The target is Immunity protein 50 from Thermoactinomycetaceae, or possibly one domain of it: MDYLEMKGLIRSLDYIFDIHFHIDMPYQGLHDPETTPIVDLKGLFLEENRKYEAHIRFIGVGGFYINGFWHGNSPTLDLIDRGEEGWEQRYELDDVEGDIQLYCDKVEVISVKESEILIEKGIIDTKQ

The starting design is a minibinder of 64 residues: LSPAERIRIALIKGFGLDKPENADLAAQVKVEAEVKDGRITFYFDLPPGLDFDKVLDIIYSVLQ

Modelled complex:
């Protein structure tokens, strides 16, 4: 999937139900901490009245920030290619509301599938 | 102690979460490890607002 397709997909997400940070490394590489910080994001979008899940992986992550009240948010996400601006990290994930932010070297769409997830009321009321 | 537990303890201490008033935040720090196919993956549940660069610095200090 090319950048413009990924950008369109990310902009279509209207609910984020999962964000996980992890570090992957060679098991024997403890003296060389060449590690890859990864953020996995899973969100929902609607197309022709059908729900879809997208699983998006951000690779080589830096500047990761997430607001503690992000669950059940309706984010306004955009994927920005910063490569022409001479940035060391090529991509920025931006959120107009400022709840989710990261920079990364590479973006991959792992899967898109029709969703069975139910979005329930009241998930957000703990935000007081 | 496992590497995951060493990382967990280091994160709690490095962000000053080992004080009694931060017990609820410290309880939100969770680290799991999975070893598969010659690789190890660490999974993190962290309280909000932590400086991500400092998180990485602490993790790297524990591992090497």
């Amino acid at each position: 999937m090319d950048y413009l397709e990924m950008k369109g997909l990310i902009r279509s997400l209207d609910y984020i139900f999962d964000i996980h940070f992890h570090i992957d490394m060679p098991y024997q590489g403890l003296h060389d901490p060449e590690t890859t910080p990864i953020v996995d994001l899973k969100g929902l979008f609607l197309e022709e009245n059908r729900k879809y899940e997208a699983h998006i992986r951000f690779i080589g992550v830096g500047g990761f920030y997430i607001n503690g009240f992000w669950h059940g948010n309706s984010p306004t996400l955009d994927l920005i290619d910063r490569g022409e601006e001479g940035w060391e990290q090529r991509y920025e994930l931006d959120d107009v509301e400022g709840d989710i932010q990261l920079y990364c070297d590479k973006v991959e769409v792992i899967s898109v599938k029709e969703s069975e997830i139910l979005i329930e009321k009241g998930i957000i009321d703990t935000k007081q | 102690l496992s590497p995951a537990e060493r990382i967990r303890i280091a994160l709690i201490k490095g962000f000053g979460l080992d004080k009694p008033e931060n017990a609820d935040l410290a309880a939100q720090v969770k680290v799991e490890a999975e070893v598969k196919d010659g690789r190890i993956t660490f999974y993190f549940d962290l309280p909000p607002g932590l400086d991500f660069d400092k998180v990485l610095d602490i993790i790297y200090s524990v591992l090497q």

The site comprises the target's strand from His20 to Pro26, its strand residue Pro37, and loop residues that include Tyr27, Thr35, Gly63, Phe64, Ile66 and Gly68. All structures and outcomes here are computed predictions, and no affinity has been measured. Every change is made to the binder, and each mutant is built from and compared with the incumbent, the best design so far. The first incumbent is the starting design, which cannot be placed on the target with confidence.

## Mutant 1

With glutamine in place of Arg39 and lysine in place of Phe52, the binder is predicted to lose affinity. The changes remove a positive charge from its second strand and add one to its third helix, at the cost of an aromatic ring. Neither design has a reliable pose, so contacts cannot explain the loss.

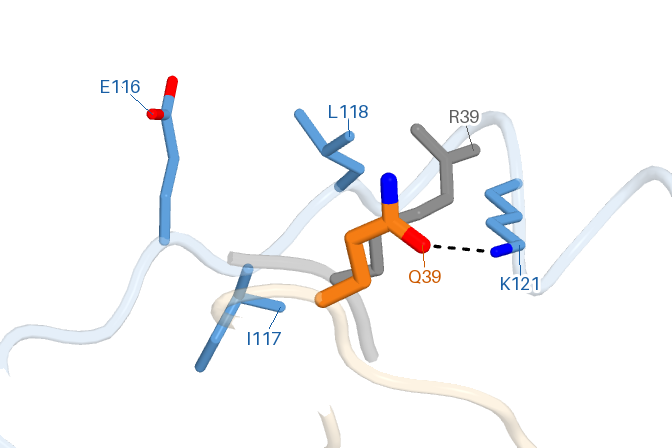
Glutamine (orange) in place of Arg39 (gray), with target Glu116, Ile117, Leu118 and Lys121 (blue) and the old binder overlaid on the new pose. These views use one predicted model apiece and draw its polar contacts as dashes; a bond that most other predictions lack is treated as absent in the text.

## Mutant 2

Threonine in place of Ile40 and tyrosine in place of Phe42 together match the incumbent in predicted binding. Both add hydroxyl groups at nonpolar positions of the second strand. Placement stays uncertain, and neither change is kept.

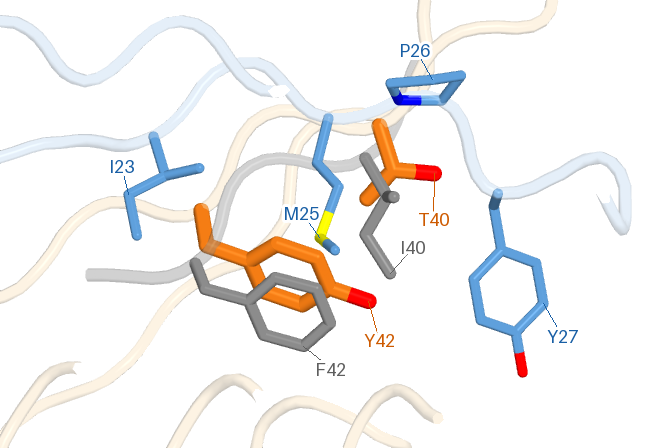
Threonine and tyrosine in place of Ile40 and Phe42, with target Ile23, Met25 and Tyr27.

## Mutant 3

With alanine in place of Gly38 and tyrosine in place of Leu63, the design is modelled to bind much as the incumbent does. A less flexible loop residue and an aromatic ring late in the third helix leave the pose unresolved, and both are set aside.

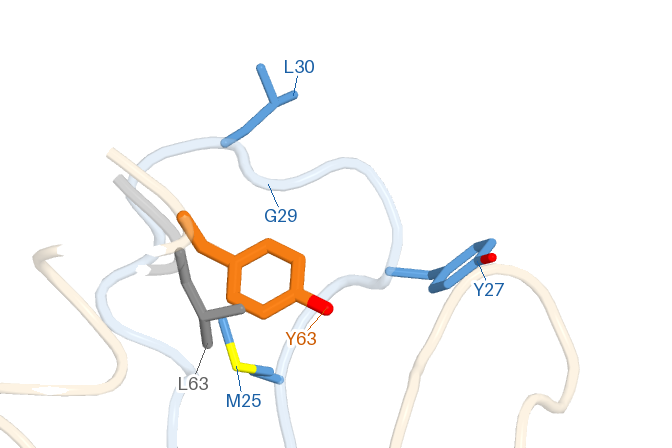
Tyrosine in place of Leu63, with target Met25, Tyr27 and Leu30.

## Mutant 4

Glutamine in place of Arg39, with histidine in place of Ile40, is expected to weaken binding. Gln39 has now appeared in two poorer mutants, which hints that arginine is useful on this strand, although the change is not isolated and there are no dependable contacts to examine.

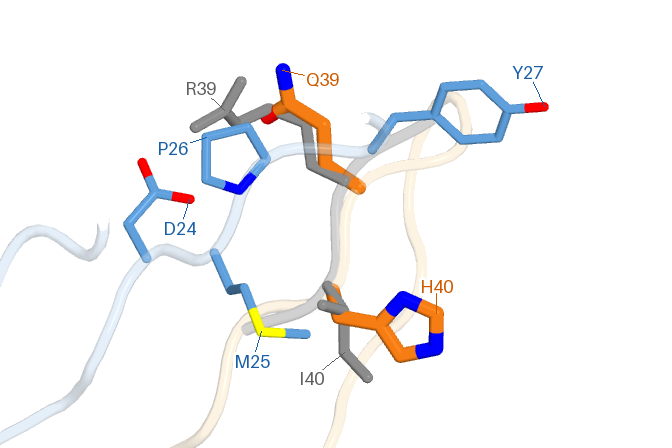
Glutamine and histidine in place of Arg39 and Ile40, with target Asp24, Met25 and Tyr27.

## Mutant 5

If tyrosine stands in place of Phe42 and isoleucine in place of Val55, the incumbent is predicted to be roughly matched. An extra hydroxyl on the second strand and an extra carbon on the third helix yield no settled pose, and the starting design stays.

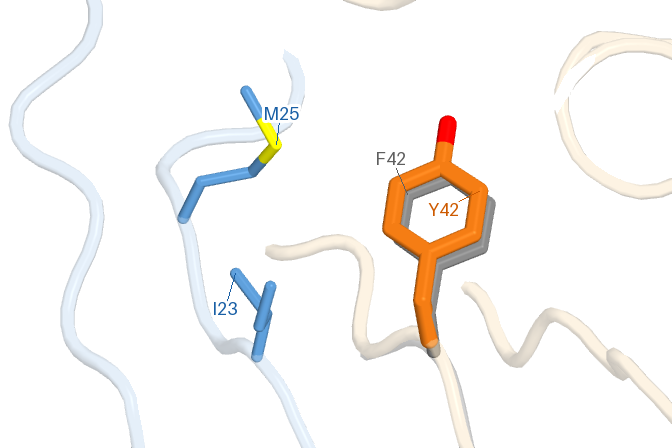
Tyrosine in place of Phe42, with target Ile23 and Met25.

## Mutant 6

The mutant with phenylalanine in place of Arg39, methionine in place of Phe42 and lysine in place of Tyr43 looks, by prediction, like a worse binder. Charge and aromatic bulk are redistributed along the second strand, but without a trustworthy pose the cause remains open.

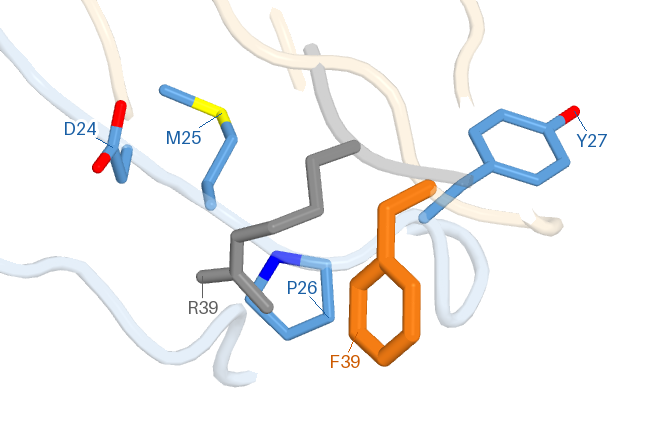
Phenylalanine in place of Arg39, with target Asp24, Met25, Pro26 and Tyr27.

## Mutant 7

With serine in place of Tyr43 and tyrosine in place of Phe52, the binder is predicted to gain a great deal of affinity. A well-defined pose now emerges. On the second strand, Ser43 hydrogen-bonds to target His22, while on the third helix Tyr52 rests against target Phe21, Phe64 and Ile66.

The small serine may let the binder's strand approach the target's closely enough to pair with it, and the tyrosine ring suits a hydrophobic patch. Their contributions cannot be separated, and both pass into the new incumbent.

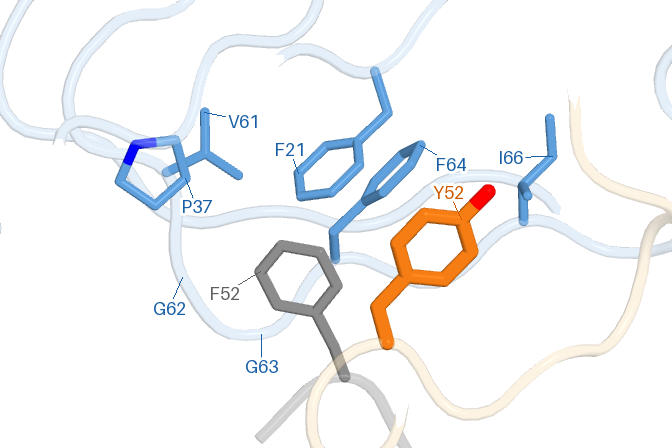
Tyrosine in place of Phe52, with target Phe21, Pro37, Phe64 and Ile66.

## Mutant 8

Threonine in place of Ile40 underperforms the incumbent in predicted binding. This strand position keeps its backbone hydrogen bond to target Met25, but loses isoleucine's packing against target Met25 and Tyr27. Binder Val35 and Gly38 also let go of target Tyr27, and binder Arg39 of target Met25.

New contacts from the third helix to target Gly63 and Pro37 apparently fail to compensate. Threonine is probably too small and polar to secure this end of the paired strands.

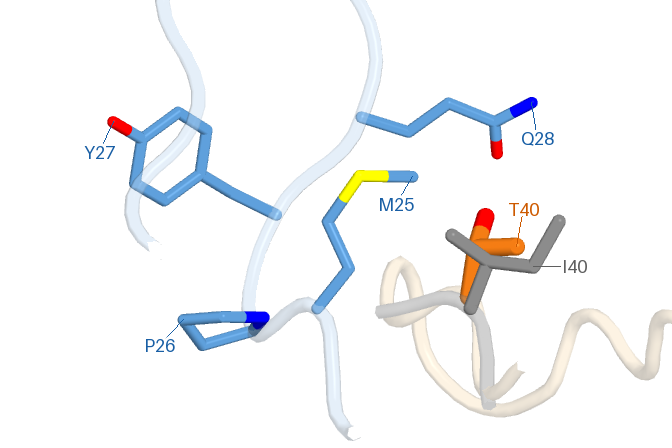
Threonine in place of Ile40, with target Met25, Pro26 and Tyr27.

## Mutant 9

With alanine in place of Val35 and phenylalanine in place of Ile40, the design is modelled to bind more loosely. On the first strand, alanine loses valine's contact with target Tyr27. Phe40 still meets that tyrosine and keeps its backbone bond, but no longer packs against target Met25. Either loss could outweigh the new contact between binder Arg39 and target Pro26.

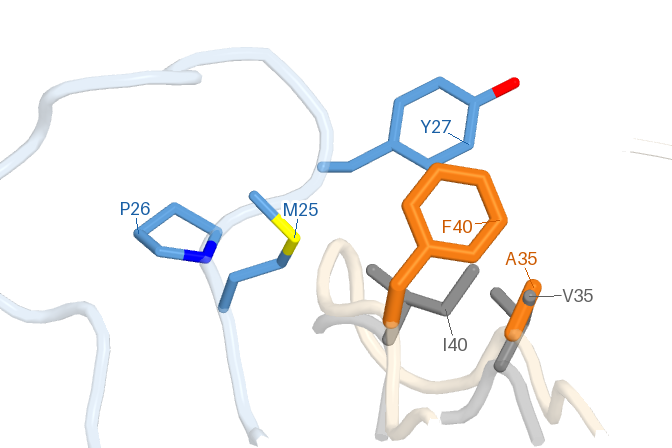
Alanine and phenylalanine in place of Val35 and Ile40, with target Met25, Pro26 and Tyr27.

## Mutant 10

Lysine in place of Arg39, with leucine in place of Phe44, is expected to weaken binding. Lysine preserves the salt bridge to target Asp24 but lacks arginine's contact with target Met25. Further along the strand, leucine still touches target Phe21 and Ile23 while losing His22, and binder Asp45 gives up its hydrogen bond to target His20. Both changes may fit less well, despite added packing elsewhere against target Asp24 and Pro37.

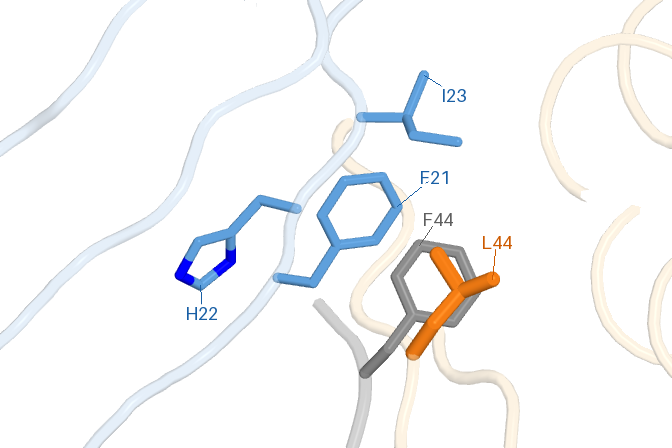
Leucine in place of Phe44, with target Phe21, His22 and Ile23.

## Mutant 11

If serine stands in place of Phe44 and valine in place of Ile59, the incumbent is predicted to remain by far the better binder. Phe44 ordinarily lies against target Phe21, His22 and Ile23, and Ile59 reaches the same Ile23 from the third helix. With both shortened, the pose becomes uncertain, plausibly because too much hydrophobic surface is removed.

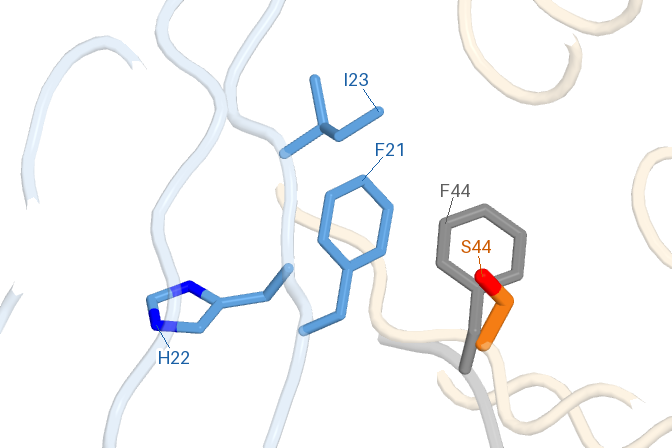
Serine in place of Phe44, with target Phe21, His22 and Ile23.

## Mutant 12

The mutant with histidine in place of Phe44 looks, by prediction, like a far worse binder. This single change is enough to leave the binder without a reliable placement. Histidine retains a flat ring but is smaller and more polar, suggesting that target Phe21 and Ile23 need a distinctly hydrophobic partner.

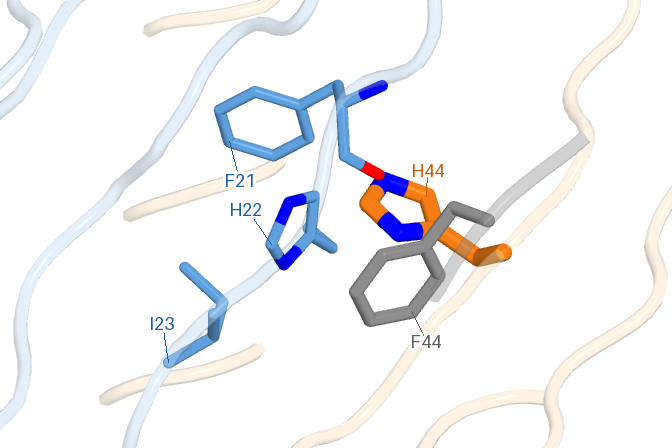
Histidine in place of Phe44, with target Phe21, His22 and Ile23.

## Mutant 13

With isoleucine in place of Gly38, methionine in place of Phe44 and phenylalanine in place of Leu46, the binder is predicted to lose much of its affinity. In the incumbent's loops, Gly38 makes a backbone hydrogen bond with target Tyr27, whereas Leu46 has no consistent target contact. The mutant cannot be placed reliably. Losing the Phe44 ring is a likely cause, though the bulkier loop residues may contribute.

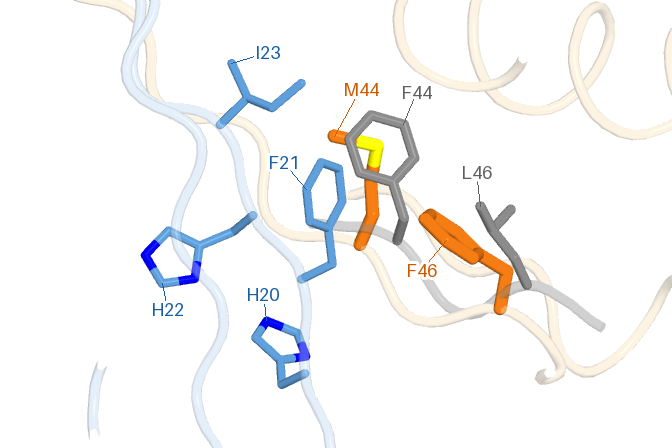
Methionine and phenylalanine in place of Phe44 and Leu46, with target His20 through Ile23.

## Mutant 14

Phenylalanine in place of Ile59 outperforms the incumbent in predicted binding by a wide margin. Where isoleucine touches only target Ile23, the ring spans target Ile23 and Met25, and nearby binder Leu56 gains contact with target Pro37. Alternate residues of a strand point the same way, so the larger side chain probably fills space between the third helix and a continuous hydrophobic face of the target. Phe59 is carried forward.

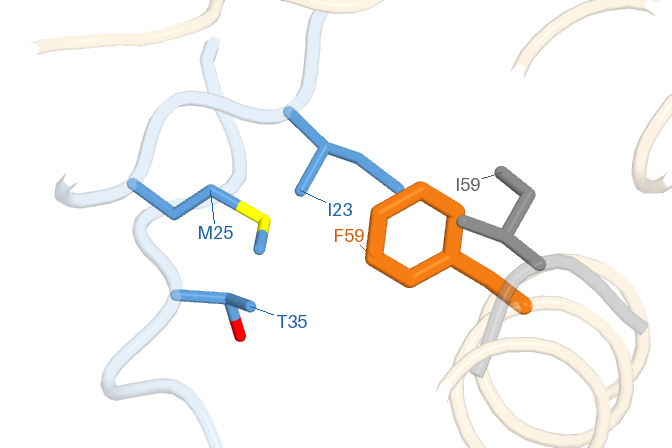
Phenylalanine in place of Ile59, with target Ile23, Met25 and Thr35.

## Mutant 15

With tryptophan in place of Tyr52, the design is modelled to bind more loosely. Either ring contacts target Phe21 and Phe64, but in the mutant binder Leu56 leaves target Pro37 and binder Asp45 loses its hydrogen bond to target His20. The bulkier indole may be accommodated only by disturbing other parts of the interface.

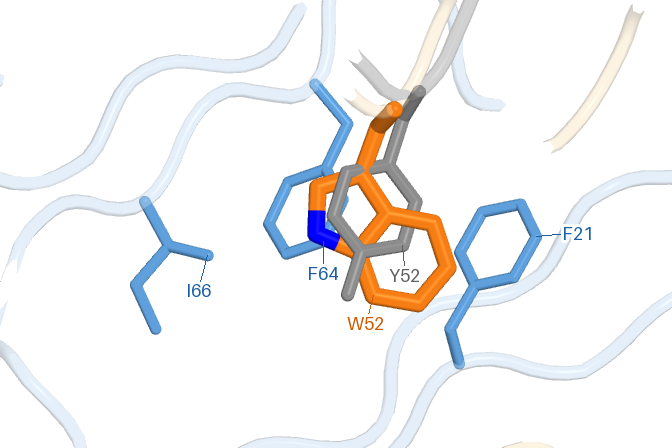
Tryptophan in place of Tyr52, with target Phe21, Phe64 and Ile66.

## Mutant 16

Leucine in place of Phe44, now on its own, is expected to weaken binding greatly. The backbone bond to target Phe21 and the packing against target Phe21 and Ile23 all persist, so the contacts do not explain the loss. Taken with the other replacements here, the result suggests that the size and flatness of the phenyl ring matter alongside its hydrophobicity.

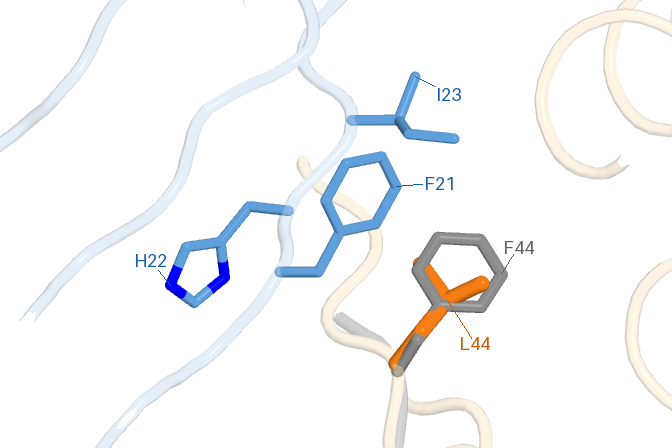
Leucine in place of Phe44, with target Phe21, His22 and Ile23.

## Mutant 17

If histidine stands in place of Arg39 and isoleucine in place of Leu63, the incumbent is predicted to be about equalled. Histidine exchanges the salt bridge with target Asp24 for a hydrogen bond and lies against target Asp24, Met25 and Pro26, which may offset the lost charge pairing. On the third helix, isoleucine keeps leucine's contact with target Met25 but loses target Leu30. The incumbent is unchanged.

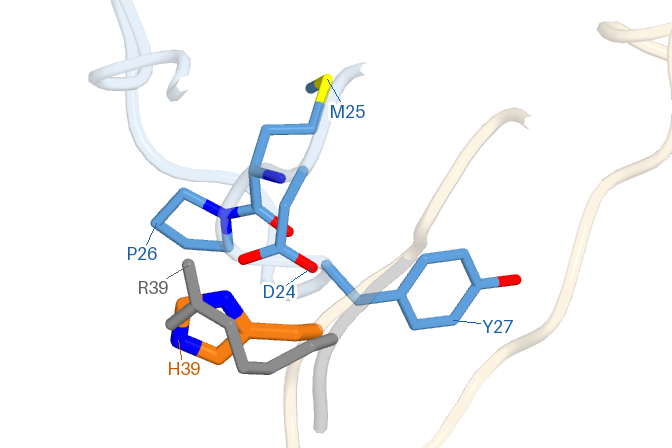
Histidine in place of Arg39, with target Asp24, Met25 and Pro26.

## Mutant 18

The mutant with isoleucine in place of Pro3 and arginine in place of Tyr52 looks, by prediction, like a much poorer binder. Position 3, in the first helix, has no lasting target contact in either design. Arg52 lies along target Phe64 and Ile66 and hydrogen-bonds to target Gln128, but abandons target Phe21. A charge replacing a ring at this nonpolar patch is the likelier cause, although it is not tested alone.

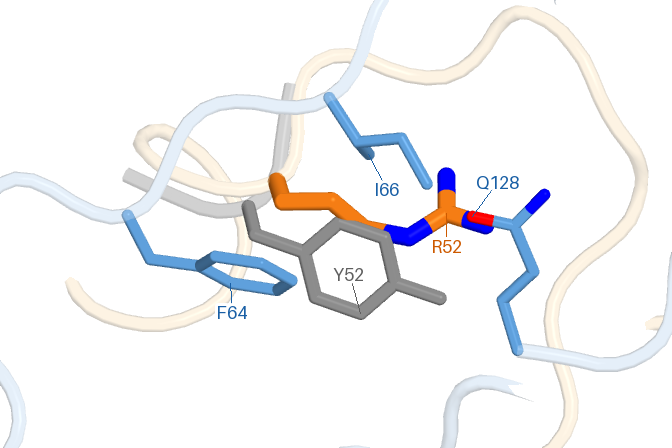
Arginine in place of Tyr52, with target Phe64, Ile66 and Gln128 and the old binder overlaid on the new pose.

## Mutant 19

With phenylalanine in place of Gly38, glutamine in place of Tyr60 and isoleucine in place of Leu63, the binder is predicted to gain affinity. Phe38 preserves the loop's backbone bond to target Tyr27. On the third helix, Gln60 retains the hydrogen bond to target Thr35 without tyrosine's packing, and binder Phe59 now touches that threonine. Ile63 keeps target Met25 but loses Leu30, and binder Leu56 parts from target Phe21.

The slimmer glutamine may let Phe59 settle closer, but the contacts give no clear explanation and no single change can be credited. All three are kept.

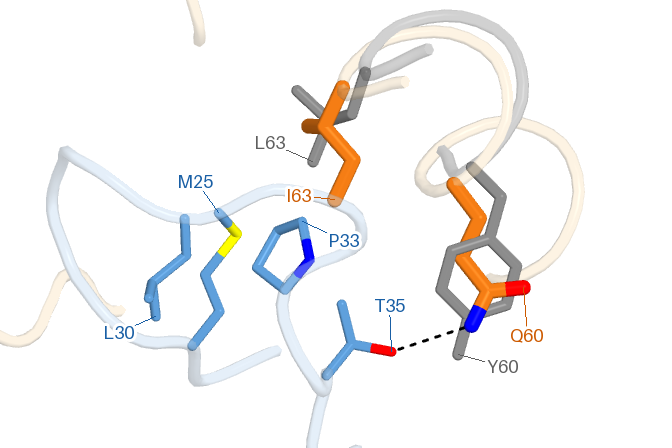
Glutamine and isoleucine in place of Tyr60 and Leu63, with target Met25, Leu30, Pro33 and Thr35.

## What the predictions favor

The best design overall is mutant 19: LSPAERIRIALIKGFGLDKPENADLAAQVKVEAEVKDFRITFSFDLPPGLDYDKVLDIFQSVIQ

It differs from the start by Phe38, Ser43, Tyr52, Phe59, Gln60 and Ile63, has a confidently modelled interface, and is predicted to bind far better.

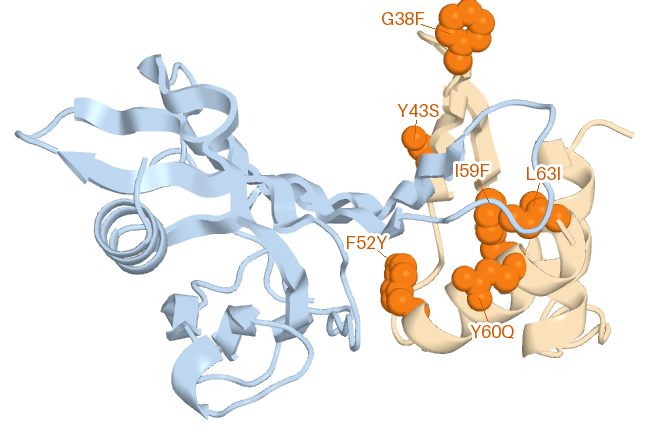
The whole final complex, with the target pale blue, the binder pale orange and side chains that differ from the start as orange spheres.

The predictions favor a binder that pairs with the target's strand, with backbone hydrogen bonds from binder positions 38, 40, 42 and 44 to target Tyr27, Met25, Ile23 and Phe21, respectively. Side chains matter even when this pairing survives. Position 44 calls for phenylalanine, since every mutant replacing it fares worse, and position 40 for a hydrophobic residue such as isoleucine that reaches both target Met25 and Tyr27. The polar face of the target's strand, formed by His20, His22 and Asp24, is met by binder Asp45, Ser43, Thr41 and Arg39, with histidine apparently tolerated at 39.

The binder's third helix covers the hydrophobic face. Here the predictions favor tyrosine at 52, against target Phe21 and Phe64, and phenylalanine at 59, across target Ile23 and Met25, the latter being the only gain traced to a single change. Aliphatic residues at 56 and 63 and a hydrogen-bonding residue at 60, facing target Thr35, extend this surface. The changes to avoid are smaller or more polar side chains at 40 and 44, an aliphatic substitute for the ring at 44, and extra bulk or, probably, a positive charge at 52.